Student: How does the starting design sit on its target, a VOC family protein from Sphingomonadales?

Target: MTPIQFVASANHDEARDFYSNTMGFELTDDSPFALEYDTGNGMLRVQKVEQLTPHPFTALGWAVDDIAAARDRLAERGAGFASYDFLEQDERDIWTTPDGAQVCWFRDPDGNTLSLTQFPV

Starting minibinder: QSLEELKRLASEAGERMAEEIKDPEIARRFREQFQKSLDKVEDEDSLAEFLYIWAEVSQIIRQ

Structure prediction before any mutation:
């Protein structure tokens, strides 16, 4: 079974630009109800809604082999990385967990929280 | 509910998360770092973010 990931957007044109150009996913369909993407590891469906109050929890996350490189590539393409006063994040907003994993959080145009994780070796 | 009452509930949630960590040293670091992080939380909006972040972290630790 191949998973399908879902998020919602009330800023449909901005979301299309973000998931196509910042994230580099391939747009496979654009209907009145959704954007559909091939992410290379499954499908992403961005539901088109009139209003959205995004939750603060991570809506989409990716495991990466090199979080600093992945973070820098996304930042160069315009991604905004979240800073949390209660975390000791480095200059890239990357935080090291108690077991040595590395995590950073960023936002899409609707304020959905996204994350990158590099698991400890 | 006061912020202090909400932070006590957050501490209880943090203990539930730590109980799922198999490695005792990682669990000890989790408890220590969770509490240090919680002590920096000063309003309800930050507390909600804190809890979602640390819940995600607890699942990352569970390899």
């Amino acid at each position: 079974m191949t998973p399908i990931q879902f998020v919602a957007s009330a800023n449909h044109d901005e979301a299309r630009d973000f998931y196509s150009n910042t994230m580099g996913f391939e747009l496979t369909d654009d209907s009145p109800f959704a954007l559909e993407y091939d992410t290379g590891n499954g499908m992403l469906r961005v539901q088109k809604v009139e209003q959205l109050t995004p939750h603060p929890f991570t809506a989409l996350g990716w495991a990466v082999d090199d979080i600093a490189a992945a973070r820098d590539r996304l930042a160069e393409r315009g991604a905004g990385f979240a800073s949390y006063d209660f975390l000791e994040q480095d200059e890239r907003d990357i935080w090291t967990t108690p077991d040595g994993a590395q995590v950073c959080w960023f936002r899409d145009p609707d304020g959905n929280t996204l994350s990158l994780t590099q698991f400890p070796v | 509910q006061s912020l202090e009452e909400l932070k006590r509930l957050a501490s209880e949630a943090g203990e539930r998360m730590a109980e799922e960590i198999k490695d005792p040293e990682i669990a000890r670091r989790f408890r220590e770092q969770f509490q240090k992080s919680l002590d920096k939380v000063e309003d309800e909006d930050s507390l909600a973010e804190f809890l979602y972040i640390w819940a995600e972290v607890s699942q990352i630790i569970r390899q």

Tutor: The 63-residue binder uses its second and third helices to cover the target's Phe86 and Pro98 loops and strand residues including Trp95 and Trp105. All structures and binding effects here are computed estimates that experiments would have to confirm.

Student: The first round changes binder Glu49 and Phe50 both to Gln. Each touches target Phe86, and Glu49 also meets Tyr84. What happens?

Tutor: Predicted affinity falls sharply. The glutamines keep those neighbours, so contacts alone don't explain it. The starting sequence remains the working design.

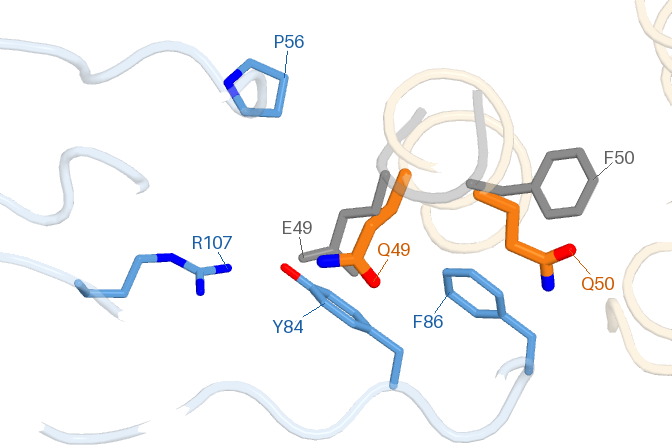
Glu49 to Gln and Phe50 to Gln near target Tyr84 and Phe86, with old side chains gray, new ones orange and target residues blue. Here and below, any dashes link polar atoms that lie close in one sampled model; the text goes by what most predictions agree on, which may be fewer bonds.

Student: What about Gln33 to Met, where the glutamine rests on target Pro98?

Tutor: Computed binding goes up, and Met33 joins the working design. It reaches target Trp95 and Thr97 as well as Pro98, suggesting that a flexible nonpolar chain suits this patch.

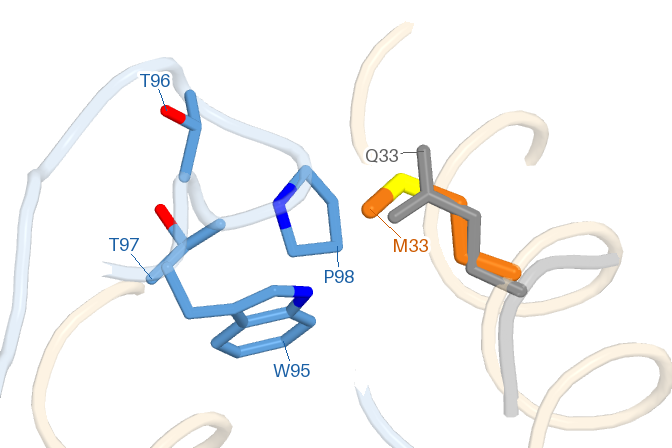
Gln33 to Met beside target Trp95, Thr97 and Pro98.

Student: Next come Arg29 to Phe and Glu56 to Met. Arg29 now hydrogen-bonds to the target's Pro98 backbone, and Glu56 to its Thr58, Trp105 and Ser115.

Tutor: Predicted binding is far weaker, and the pair is dropped. The binder cannot be placed reliably, leaving no new contacts to interpret.

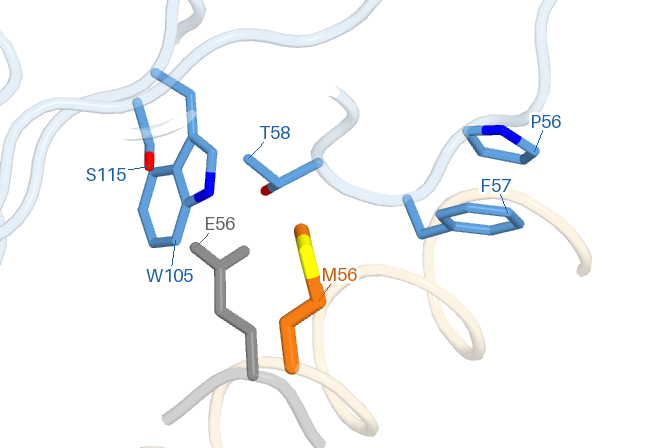
Glu56 to Met with target Thr58, Trp105 and Ser115.

Student: And Glu56 to Met alone, starting from those same hydrogen bonds?

Tutor: Predicted affinity holds about level, so Glu56 stays. Methionine loses the bonds and only grazes target Trp105. They appear dispensable, which points to Phe29, or the combination, in the previous round.

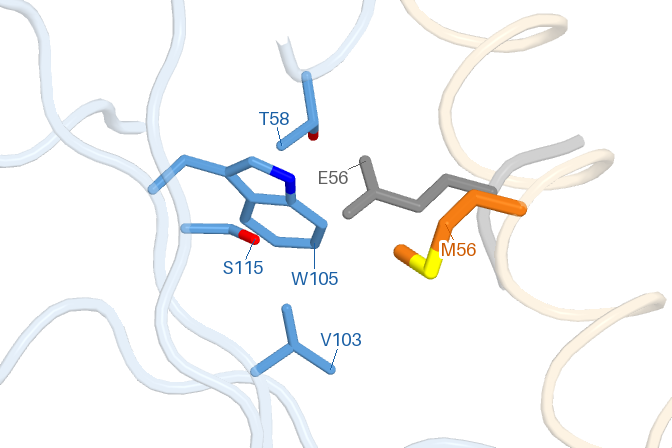
Glu56 to Met near target Thr58, Val103 and Trp105.

Student: Suppose Glu56 to Met comes with Tyr52 to Trp, whose tyrosine lies against target Pro56 and Phe57?

Tutor: Computed binding hardly moves, and neither is kept. Trp52 adds target Trp105 and Thr113 to those partners, and Met56 also meets Trp105. Extra contact need not bring a gain.

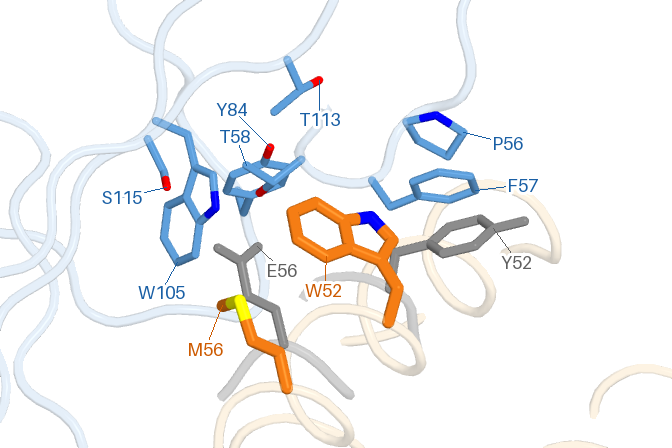
Tyr52 to Trp and Glu56 to Met near target Pro56, Phe57 and Trp105.

Student: How does Phe50 to Met fare, replacing a ring that leans on target Phe86?

Tutor: Predicted binding is much the same, so Phe50 remains. Methionine still touches Phe86, suggesting that nonpolar contact can serve here without a ring.

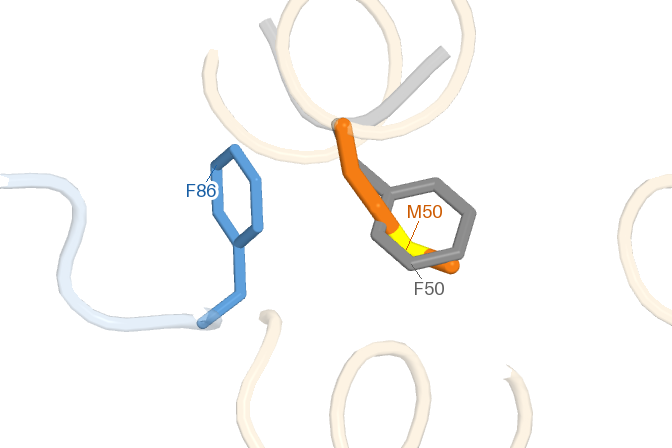
Phe50 to Met beside target Phe86.

Student: Then Ile26 to Leu with Phe50 to Tyr? The originals touch target Asp99 and Phe86, respectively.

Tutor: Computed binding goes down steeply, and both are discarded. Those contacts persist, and Leu26 adds target Pro98. The changed branching or the added hydroxyl might fit poorly, but this round cannot separate them.

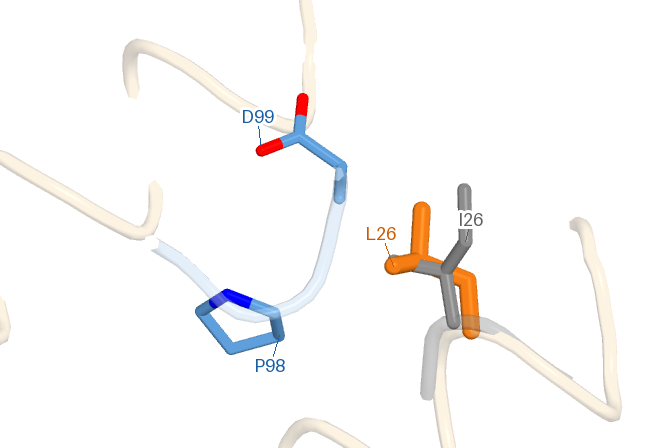
Ile26 to Leu near target Pro98 and Asp99.

Student: Binder Val41, in a loop, also sits against target Phe86. What does Val41 to Gln do?

Tutor: It makes predicted binding much weaker, so valine stays. Glutamine still meets Phe86, but other contacts shift, with binder Lys40 losing that ring and binder Phe30 losing target Pro98. A longer, polar chain may unsettle the fit.

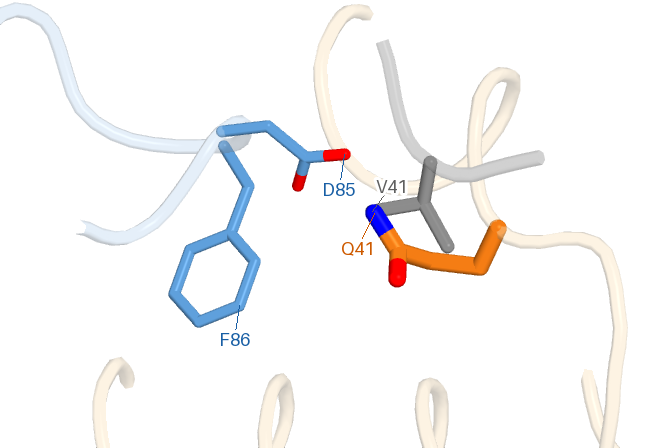
Val41 to Gln beside target Asp85 and Phe86.

Student: And Ile61 to Asn, near the end of the third helix, where isoleucine touches target Pro98 and Asp99?

Tutor: There is little change in predicted affinity, and Ile61 is retained. Asparagine gives up Pro98 but hydrogen-bonds to the Asp99 backbone, perhaps an even trade.

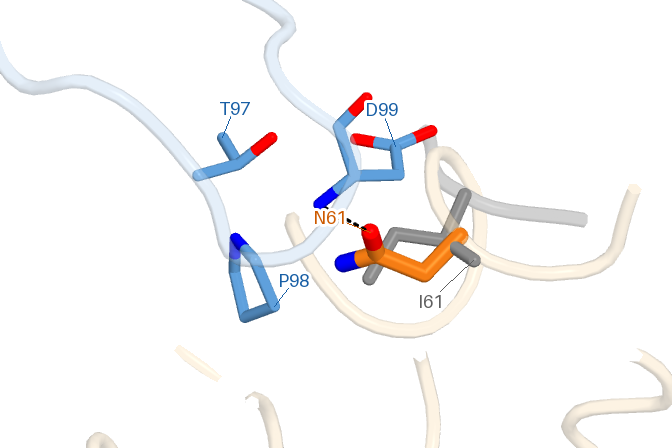
Ile61 to Asn near target Pro98 and Asp99.

Student: What of Ile26 to Arg with Met33 to Leu? Ile26 meets target Asp99, while Met33 spans target Trp95, Thr97 and Pro98.

Tutor: Predicted affinity falls a long way, so neither carries forward. Arg26 forms a salt bridge with Asp99, but Leu33 keeps only Pro98. Leucine's shorter reach is a plausible cause, though arginine could contribute.

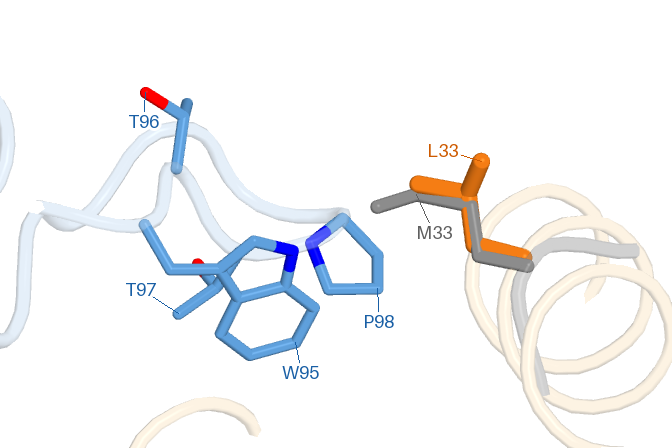
Met33 to Leu with target Trp95, Thr97 and Pro98.

Student: Binder Phe30 rests on target Pro98 too. Does Phe30 to His matter?

Tutor: Computed binding stays roughly level, and Phe30 remains. Histidine keeps the contact, so a smaller, more polar ring seems adequate against proline.

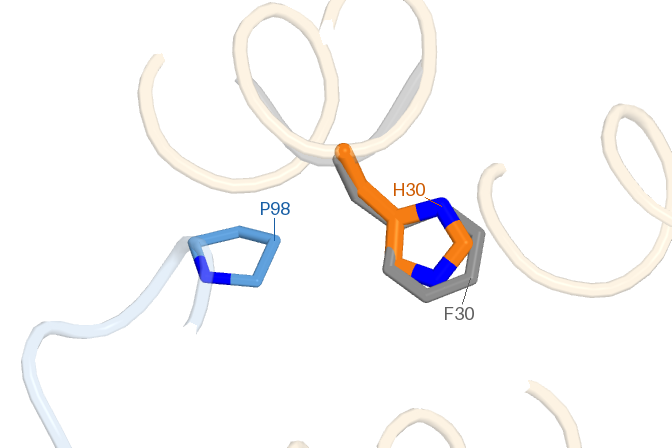
Phe30 to His beside target Pro98.

Student: Next are Ser37 to Ala and Glu56 to Gln. Serine hydrogen-bonds to the target's Phe86 backbone, and glutamate to its Thr58, Trp105 and Ser115.

Tutor: Predicted binding is about as strong, and the working design stands. Ala37 trades its bond for packing against Phe86. Gln56 keeps glutamate's bonding partners, suggesting the charge is unnecessary.

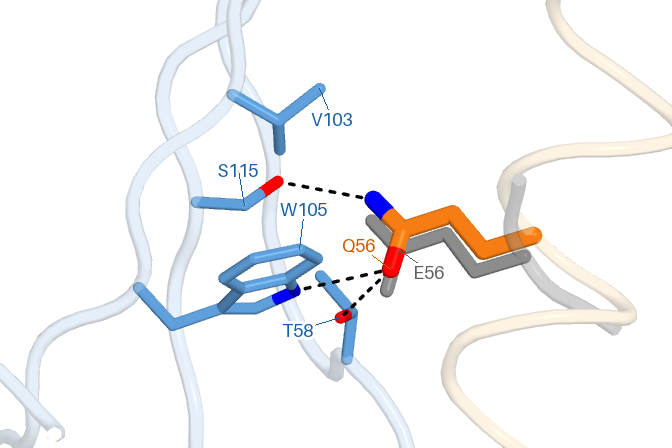
Glu56 to Gln among target Thr58, Trp105 and Ser115.

Student: What about Arg29 to Trp, given arginine's bond to the target's Pro98 backbone?

Tutor: Computed binding goes down heavily, so Arg29 stays. Tryptophan lies against target Trp95 and Pro98 without that bond, while binder Met33 loses Trp95 and Thr97. A bulky ring may compete for methionine's patch, which would also fit the round containing Phe29.

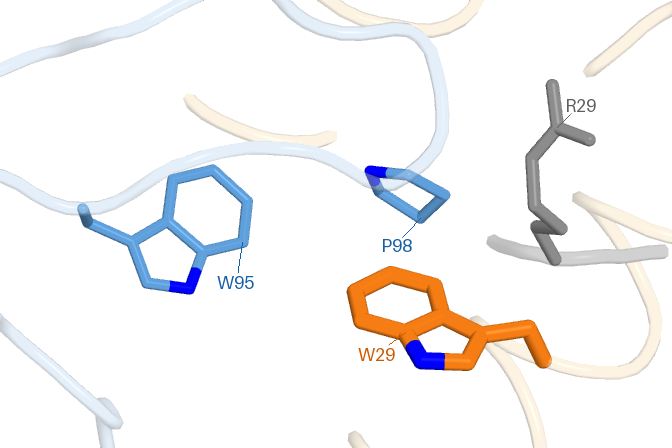
Arg29 to Trp near target Trp95 and Pro98.

Student: And Ser46 to Phe with Ile53 to Phe? Ser46 only brushes target Phe86, whereas Ile53 nestles among target Tyr84, Phe86, Leu87 and Trp105.

Tutor: The pair leaves predicted binding far weaker and is set aside. Phe46 finds no lasting partner, Phe53 exchanges Tyr84 for target Trp95, and binder Glu49 loses its packing. Crowding at position 53 is plausible, though not isolated.

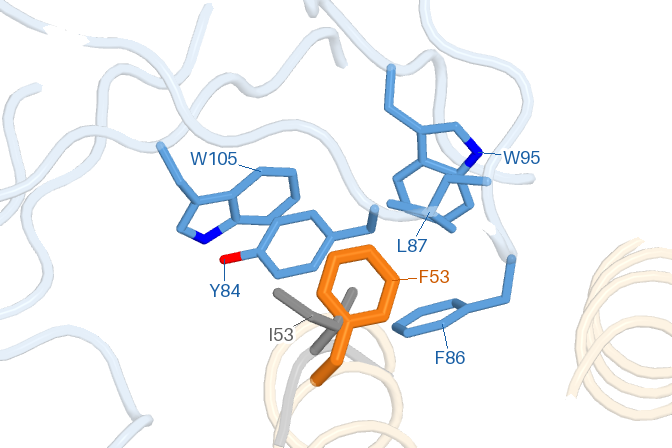
Ile53 to Phe among target Tyr84, Phe86, Leu87, Trp95 and Trp105.

Student: How about Tyr52 to Ala with Val57 to Thr? Tyrosine touches target Pro56 and Phe57, and valine touches target Trp95 and Thr97.

Tutor: Predicted affinity rises, and both enter the working design. Each keeps those partners, while binder Glu49 gains a salt bridge to target Arg107 and binder Met33 loses Thr97. Less bulk at 52 might let the helix settle differently, but threonine's added hydroxyl could matter too.

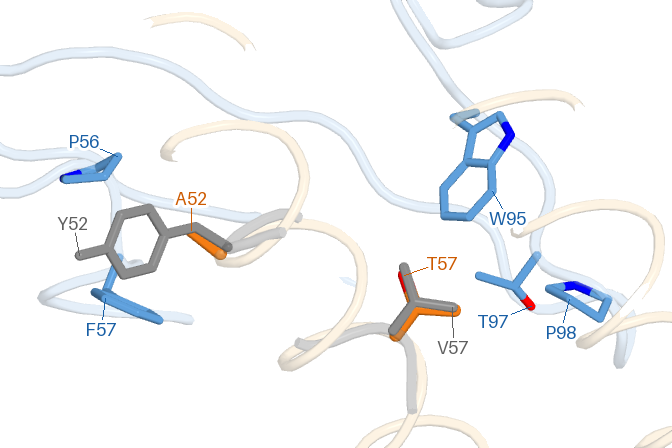
Tyr52 to Ala and Val57 to Thr near target Pro56, Phe57, Trp95 and Thr97.

Student: Binder Ile60 lies against target Thr117 and Phe119. What follows from Ile60 to Met?

Tutor: Predicted binding is stronger, so Met60 is kept. It has the same partners, and its unbranched chain may fit them more comfortably. Elsewhere, binder Met33 regains target Thr97, and binder Glu56 loses its hold on target Trp105.

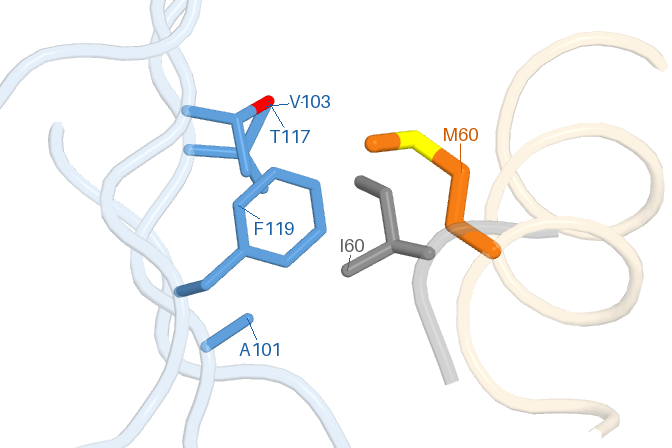
Ile60 to Met beside target Thr117 and Phe119.

Student: And Ser37 to Gly, where serine bonds to the target's Phe86 backbone?

Tutor: Computed binding is essentially unchanged, and Ser37 stays. Glycine scarcely reaches Phe86, and binder Lys40 loses its salt bridge to target Glu88, so neither polar link seems essential.

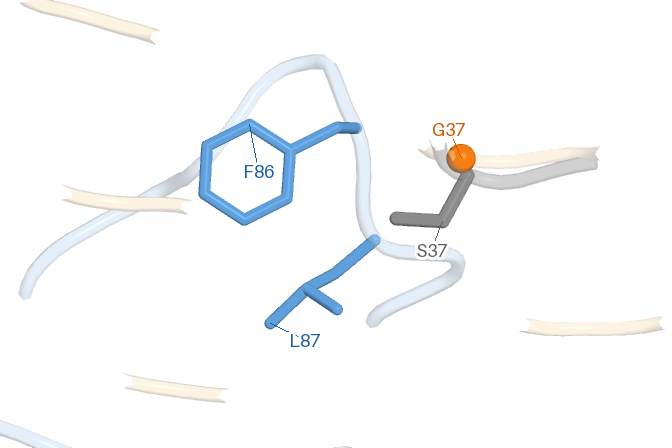
Ser37 to Gly near target Phe86 and Leu87.

Student: Which design comes out best overall?

Tutor: The one combining Gln33 to Met, Tyr52 to Ala, Val57 to Thr and Ile60 to Met. Its predicted binding is far stronger than the starting design's, and its interface is modelled with confidence.

Final design: QSLEELKRLASEAGERMAEEIKDPEIARRFREMFQKSLDKVEDEDSLAEFLAIWAETSQMIRQ

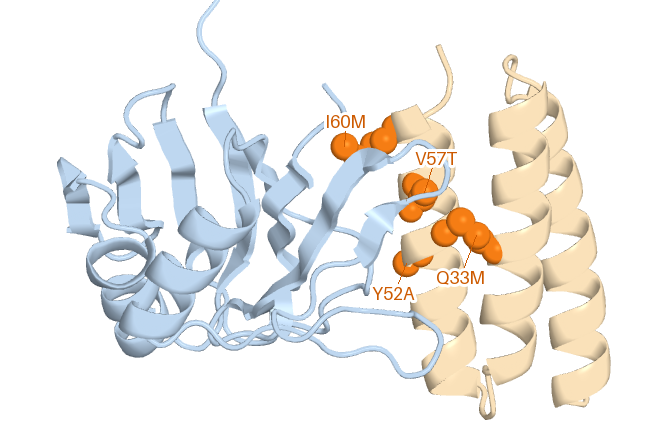
The final complex, with the target pale blue, the binder pale orange and the substituted side chains as orange spheres.

Student: So what does this target want from a binder?

Tutor: The predictions favor flexible nonpolar chains at binder positions 33 and 60, the first across target Trp95, Thr97 and Pro98, the second against target Thr117 and Phe119. Around target Phe86, they favor keeping the binder's Val41, Ile53 and either Phe or Met at 50. They also favor binder Arg29 bonding to the target backbone, and Ala52 with Thr57 as a pair, with Glu49 reaching target Arg107.

Binder positions 30, 37, 56 and 61 tolerate some change. The predictions argue against aromatic bulk at 29 and glutamine at 41. Less certainly, since these come only in pairs, they discourage Leu33, Phe53, polar groups at 50 and replacing Ile26.